# Substitutions in a nanobody against a Dyadobacter CHRD domain-containing protein

Target, a CHRD domain-containing protein from Dyadobacter (possibly a single domain): MAFSCDDHVVPEEPTEEPVTAFTSTSAGLAFNLVIYNYTFGSLGMVPVMEHGIVRVNADVNSVGILPTVDDKKIISNEAAAVKIFGVFEVVTPELKKIYYRPYAILENGNVIYGNVNSIISNP

Starting nanobody: QVQLVESGGGLVQPGGSLRLSCAASGSTSSIIPMGWYRQAPGEQRESVASMPPGYPPLYADSVKGRFTISRDNAKNTVALQMNSLKPEDTAVYYCHAFAFLPGRFTEYWGQGTQVTVSS

Predicted complex (target, then binder):
């Protein structure tokens, strides 16, 4: 009697619907700008009505801040698609540590966020 | 392999004009030429003008009203029209671009083009 462990590959059942989701978010500094990029990894059936970056300016020693759509929005002029997007804001002297994440407001009113990250603009 | 190629520099009298151009070559669909920096001898590079996609142009205070940046998205080029040139504008002018990559930026610099404003 022999046991075989090799191999039944069960086909993965397709997930029942795609969802609107982000896969990456980063920022950099150039040209006196904060330059943000973010990527939709997928789009769901509910249309995206608005997307961009939400951000909070905080003290350089701050921790754990989570921006929402009630904070400063930097709104993309482009329709949502599965691709990388960029948005920008001018560096000002009061910008110290910026917490940011991408957001999407769906037609049904739901808000989708990506992962939060931070960048120091003026140490 | 991506290259930024500047052109249009030269020697000009005070009050004259020059037009700089920068084109990205190679695999350019993810490369976004953003604008121009300059560097005079013994100085740090400084931002001169930028034109982020979808945003108004930005200028250094010292060039506002004299320089105009423009972009041709179809050719992936950025240009700088420099009018009313002053000796203080003498510098090497560099085109600067980014590639947006998941989770990061990659920066590209041109080789530079000399602008000399002298009587």

The site lies mostly on strands and is largely hydrophobic. Target F31 projects from a loop to meet binder M34, Y37, S47, S50, H96 and F98. The binder's CDR2 loop covers target L33, F88 and V90, while CDR3 lies across a surface that includes target S26, A27, G28, I35, N37 and I84. Numbering is sequential along each chain and follows no antibody scheme.

Nothing here has been made or tested; all structures and binding effects are predictions. Each variant is compared with its parent, the best design so far.

## 1. F105S

Problem: How would F105S change the binder's engagement with the target?

Solution: Predicted engagement is about the same, and the parent stays. Serine gives up this CDR3 ring's contacts with target A27, G28 and I35. Binder R104 loses its hydrogen bond to target S26, and binder M34 leaves target F31 and F88. New contacts may compensate: binder P33 meets target F31 and I35, and binder F98 reaches target G28.

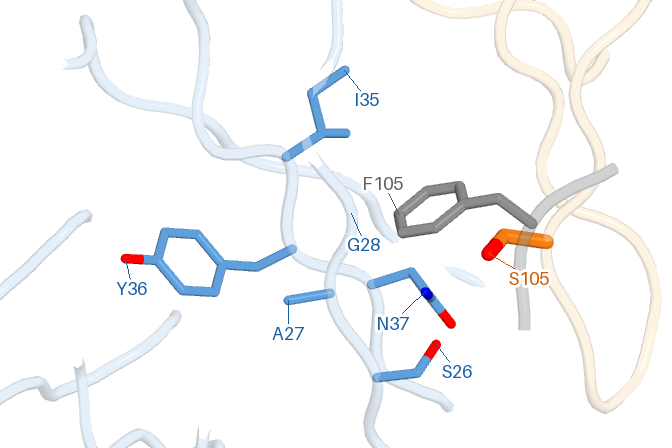
F105S, with the old side chain gray, the new one orange and target residues, including A27, G28 and I35, blue. Only one of the repeated predictions is pictured each time, with dashes for its possible hydrogen bonds; the description keeps to bonds found in a majority of the models.

## 2. F105V

Problem: What is the effect of F105V on binding?

Solution: Negative, by prediction. With valine replacing the ring against target A27, G28 and I35, the binder cannot be placed reliably. Since serine is tolerated, ring loss alone is no explanation; valine's branching near the backbone may suit the loop poorly.

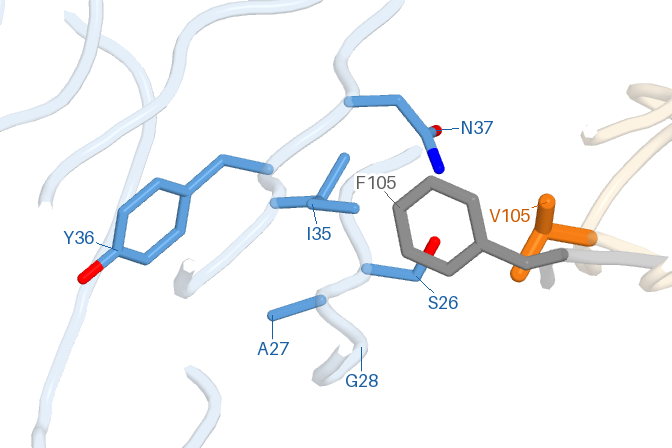
F105V laid onto the parent's pose, beside target A27, G28 and I35.

## 3. I32A

Problem: What does I32A do to binding?

Solution: It strengthens predicted binding and is carried forward. In CDR1, isoleucine makes no lasting target contact, and alanine only grazes target F88. Next door, binder P33 gains contacts with target F31 and I35, while binder M34 leaves target F31 and F88. A smaller side chain may let the loop settle more favorably.

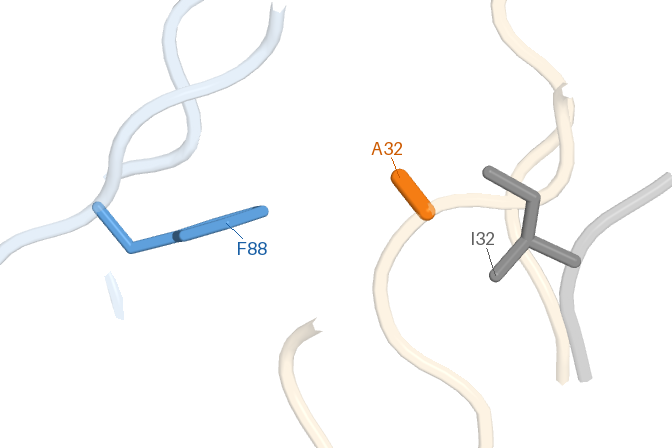
I32A near target F88, with the old binder laid onto the new pose.

## 4. P52L

Problem: What would you expect if P52L were tested against the target?

Solution: Expect weaker binding, likely. This CDR2 proline rests against target L33 and F88, whereas leucine leaves the binder's placement uncertain. Hydrophobic character alone seems insufficient here.

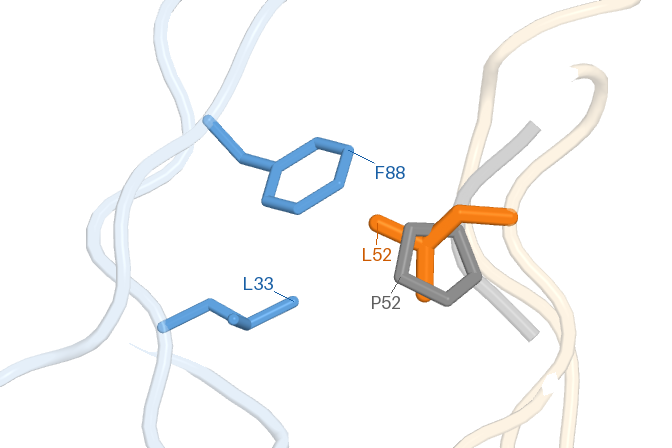
P52L beside target L33 and F88.

## 5. P52R

Problem: Could you tell me whether P52R improves affinity?

Solution: No, predicted affinity is roughly steady, so proline stays. Arginine keeps the contacts with target L33 and F88. Its flexible, unbranched hydrocarbon stem may fit where leucine's fork does not.

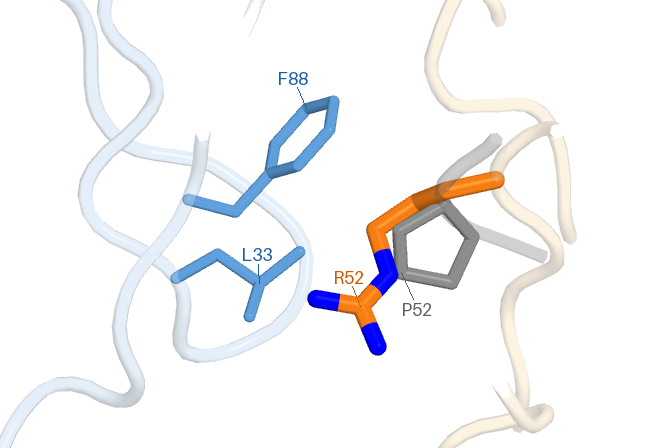
P52R beside target L33 and F88.

## 6. R104D

Problem: Does R104D improve binding to the target?

Solution: Yes, in the prediction, and this variant becomes the parent. Arginine has no persistent target contact in the I32A design, whereas aspartate makes backbone hydrogen bonds with target S26 and N37. Elsewhere in CDR3, F98 gains target G28, while F105 loses target I35 and N37. The short, acidic side chain may favor a turn that aligns these hydrogen bonds.

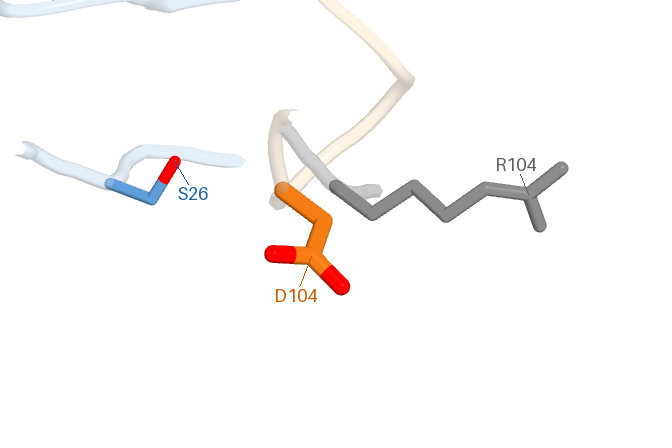
R104D beside target S26.

## 7. D104Y

Problem: How would D104Y change engagement with the target?

Solution: It weakens predicted engagement. Tyrosine keeps the backbone hydrogen bond to target S26 but loses the one to target N37. A new contact between binder F100 and target F85 apparently fails to compensate, consistent with aspartate supporting a useful loop shape.

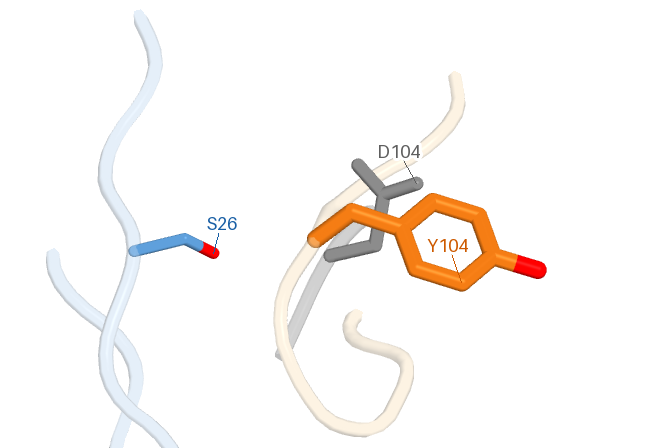
D104Y beside target S26.

## 8. A32L

Problem: In brief, what is the effect of A32L on binding?

Solution: Strongly negative, as modelled. The parent's alanine has no consistent target contact, yet leucine leaves the complex without a dependable arrangement. Alanine outperforms both isoleucine and leucine, suggesting that bulk here disturbs how CDR1 sits.

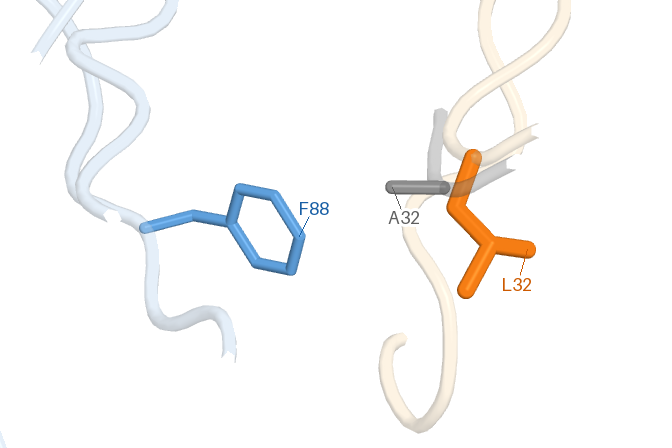
A32L near target F88.

## 9. G103D

Problem: What does G103D do to binding?

Solution: It greatly weakens predicted binding. This CDR3 glycine forms a backbone hydrogen bond with target S24, whereas aspartate merely rests against that residue. Binder S47 also loses target F31. Glycine can adopt backbone angles that other residues resist, which this turn may require.

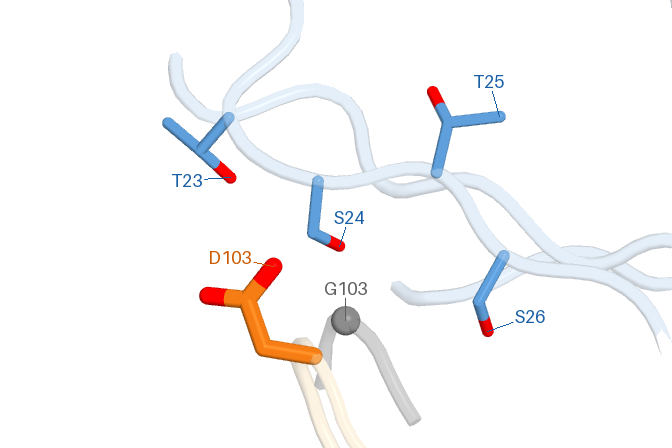
G103D beside target T23, S24, T25 and S26.

## 10. Y55S

Problem: What would you expect from applying Y55S to the binder?

Solution: Expect weaker binding, probably. The CDR2 tyrosine lies against target F88, while serine maintains no target contact. It is presumably too short to replace the broad surface that one aromatic ring offers another.

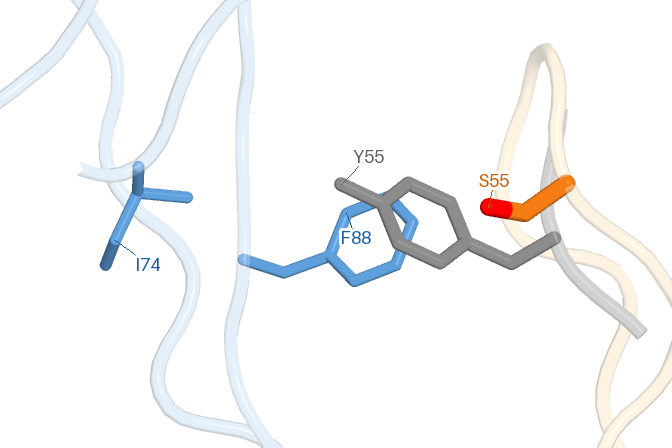
Y55S with target I74 and F88.

## 11. S50T

Problem: Could you say whether S50T improves affinity?

Solution: No, predicted affinity drops sharply. Both serine and threonine at this CDR2 position touch target F31, so the contacts do not explain the drop. One possibility is that the space beside that ring cannot comfortably take an extra methyl group.

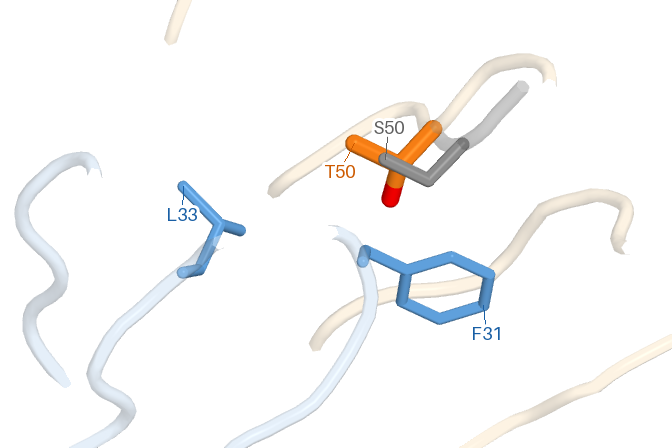
S50T beside target F31 and L33.

## 12. L58F

Problem: Does L58F improve binding to the target?

Solution: No, it makes predicted binding worse. Leucine in CDR2 makes a hydrophobic contact with target L33 that phenylalanine fails to keep. The larger, flat ring may be the wrong shape for this spot.

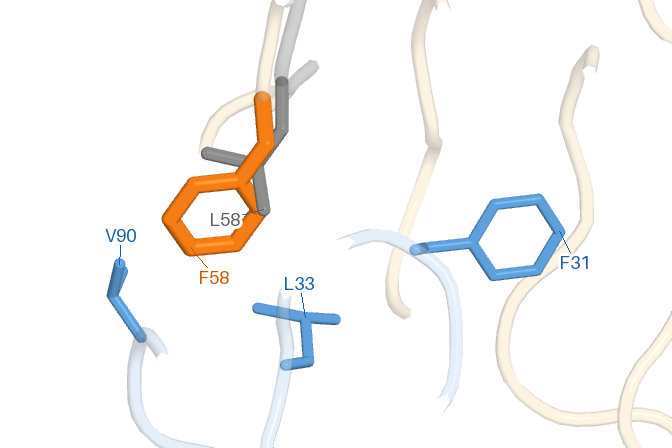
L58F with target F31, L33 and V90.

## 13. S50R

Problem: How would S50R change the binder's engagement?

Solution: It weakens computed engagement severely. Serine sits against target F31, but arginine yields no trustworthy bound arrangement. A long, charged side chain is hard to bury, and together with S50T this suggests a tight size limit.

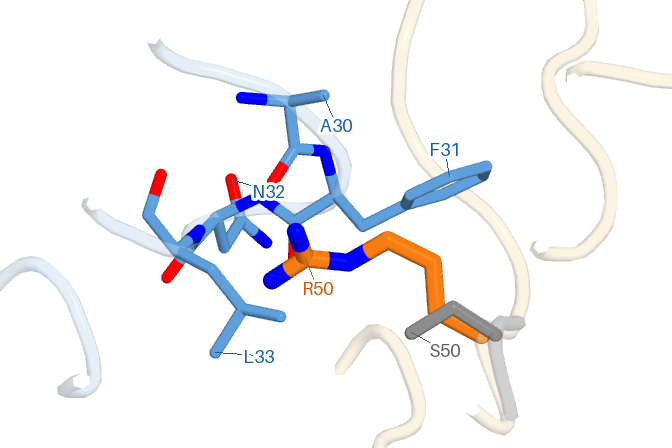
S50R laid onto the parent's pose, beside target A30, F31, N32 and L33.

## 14. F105W

Problem: What, briefly, is the effect of F105W on binding?

Solution: Very negative, by prediction. Phenylalanine now lies over target A27 and G28, whose small size leaves room for a ring near the backbone. With tryptophan the binder's position is unresolved, perhaps because the double ring exceeds that room.

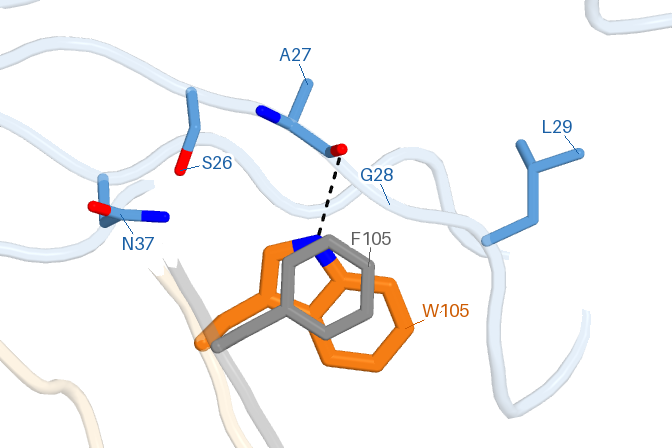
F105W with target S26, A27, G28, L29 and N37.

## 15. G35F

Problem: What does G35F do to binding?

Solution: Predicted binding becomes much weaker. This CDR1 glycine only brushes target F31, and with phenylalanine no convincing complex emerges. Glycine's lack of a side chain may provide the space that the target's ring occupies.

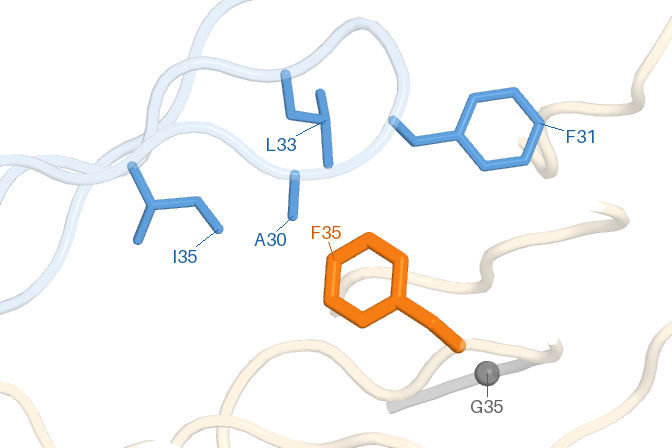
G35F with target A30, F31, L33 and I35.

## 16. P102G

Problem: What would you expect if the binder carried P102G?

Solution: Expect much weaker binding, likely. Glycine loses proline's contact with target I84, and losses spread through CDR3: F98 leaves target G28, F100 leaves target G86, and G103 loses its hydrogen bond to target S24. Binder I31 does gain target F85. Proline's rigid ring probably braces the loop as well as supplying hydrophobic contact.

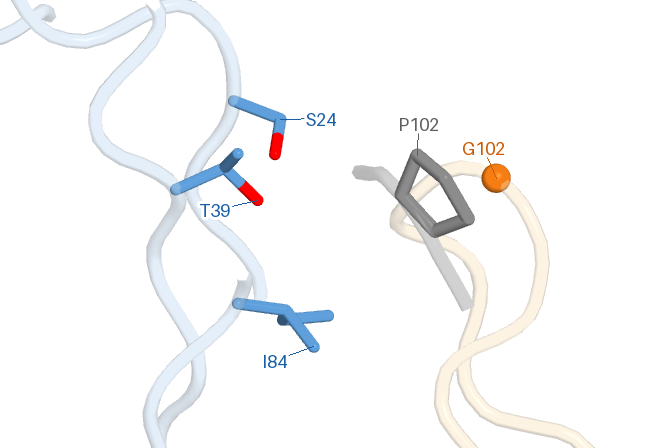
P102G with target S24, T39 and I84.

## 17. F105L

Problem: Can you tell me whether F105L improves affinity?

Solution: No, computed affinity drops. Leucine keeps the contact with target A27 but loses target G28, and binder D104 loses its backbone hydrogen bond to target N37. A branched side chain may lie less well along this strand than a flat ring, though serine's earlier tolerance shows that a ring is not always needed.

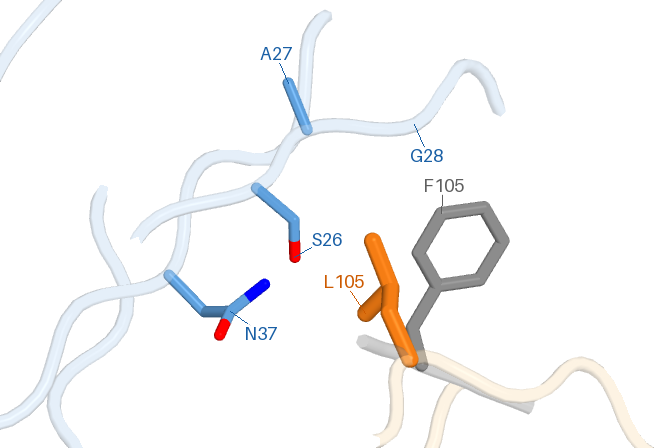
F105L with target S26, A27, G28 and N37.

## 18. P33V

Problem: Does P33V improve binding to the target?

Solution: Yes, predicted binding improves, and the substitution is kept. Valine in CDR1 retains proline's contacts with target F31 and F88 but gives up target I35. Binder Y55 gains a hydrogen bond to the backbone of target F88, and binder F100 reaches target Y36. Valine may preserve a compact hydrophobic contact while freeing the backbone to adjust.

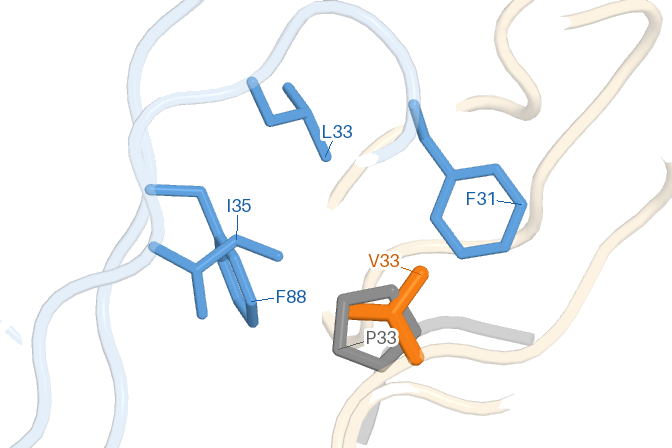
P33V with target F31, L33, I35 and F88.

## The resulting design

The best design is I32A+P33V+R104D, with a confidently modelled interface and far better predicted binding than the starting nanobody.

Final sequence: QVQLVESGGGLVQPGGSLRLSCAASGSTSSIAVMGWYRQAPGEQRESVASMPPGYPPLYADSVKGRFTISRDNAKNTVALQMNSLKPEDTAVYYCHAFAFLPGDFTEYWGQGTQVTVSS

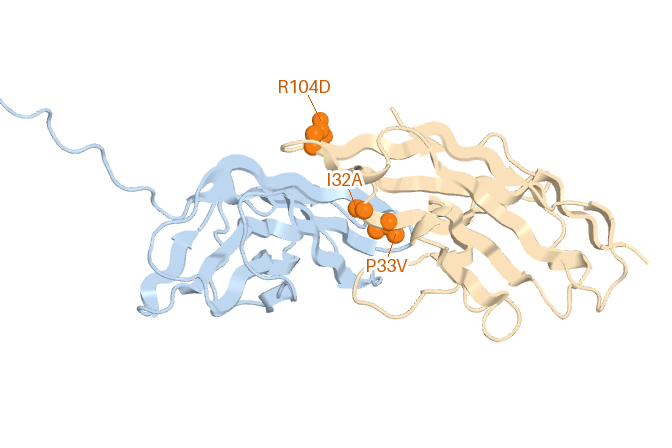
The whole final complex, with the target pale blue, the binder pale orange and the I32A+P33V+R104D side chains as orange spheres.

## What does this target want from a binder?

The predictions favor a snug pocket for target F31, lined by binder V33, Y37, S47, S50 and H96, with framework Y37 also hydrogen bonding to that residue's backbone. Binder G35 and S50 are best left small. Nearby in CDR1, alanine is favored over larger hydrophobic residues at 32, and valine over proline at 33.

Over target L33, F88 and V90, they favor well-fitted hydrophobic contact from binder P52, P53, Y55 and L58. Arginine is tolerated at 52, but leucine there, serine at 55 and phenylalanine at 58 are disfavored.

In CDR3, aromatic F98 and F100 cover the strands around target I35. The predictions favor a turn of rigid P102, small G103 and short, acidic D104, which supplies backbone hydrogen bonds to target S24, S26 and N37. At binder position 105, they favor phenylalanine over valine, leucine or tryptophan, while serine is neutral in the starting design. Above all, they argue against crowding target F31, adding bulk at binder 32 or 105, and replacing the turn's proline or glycine.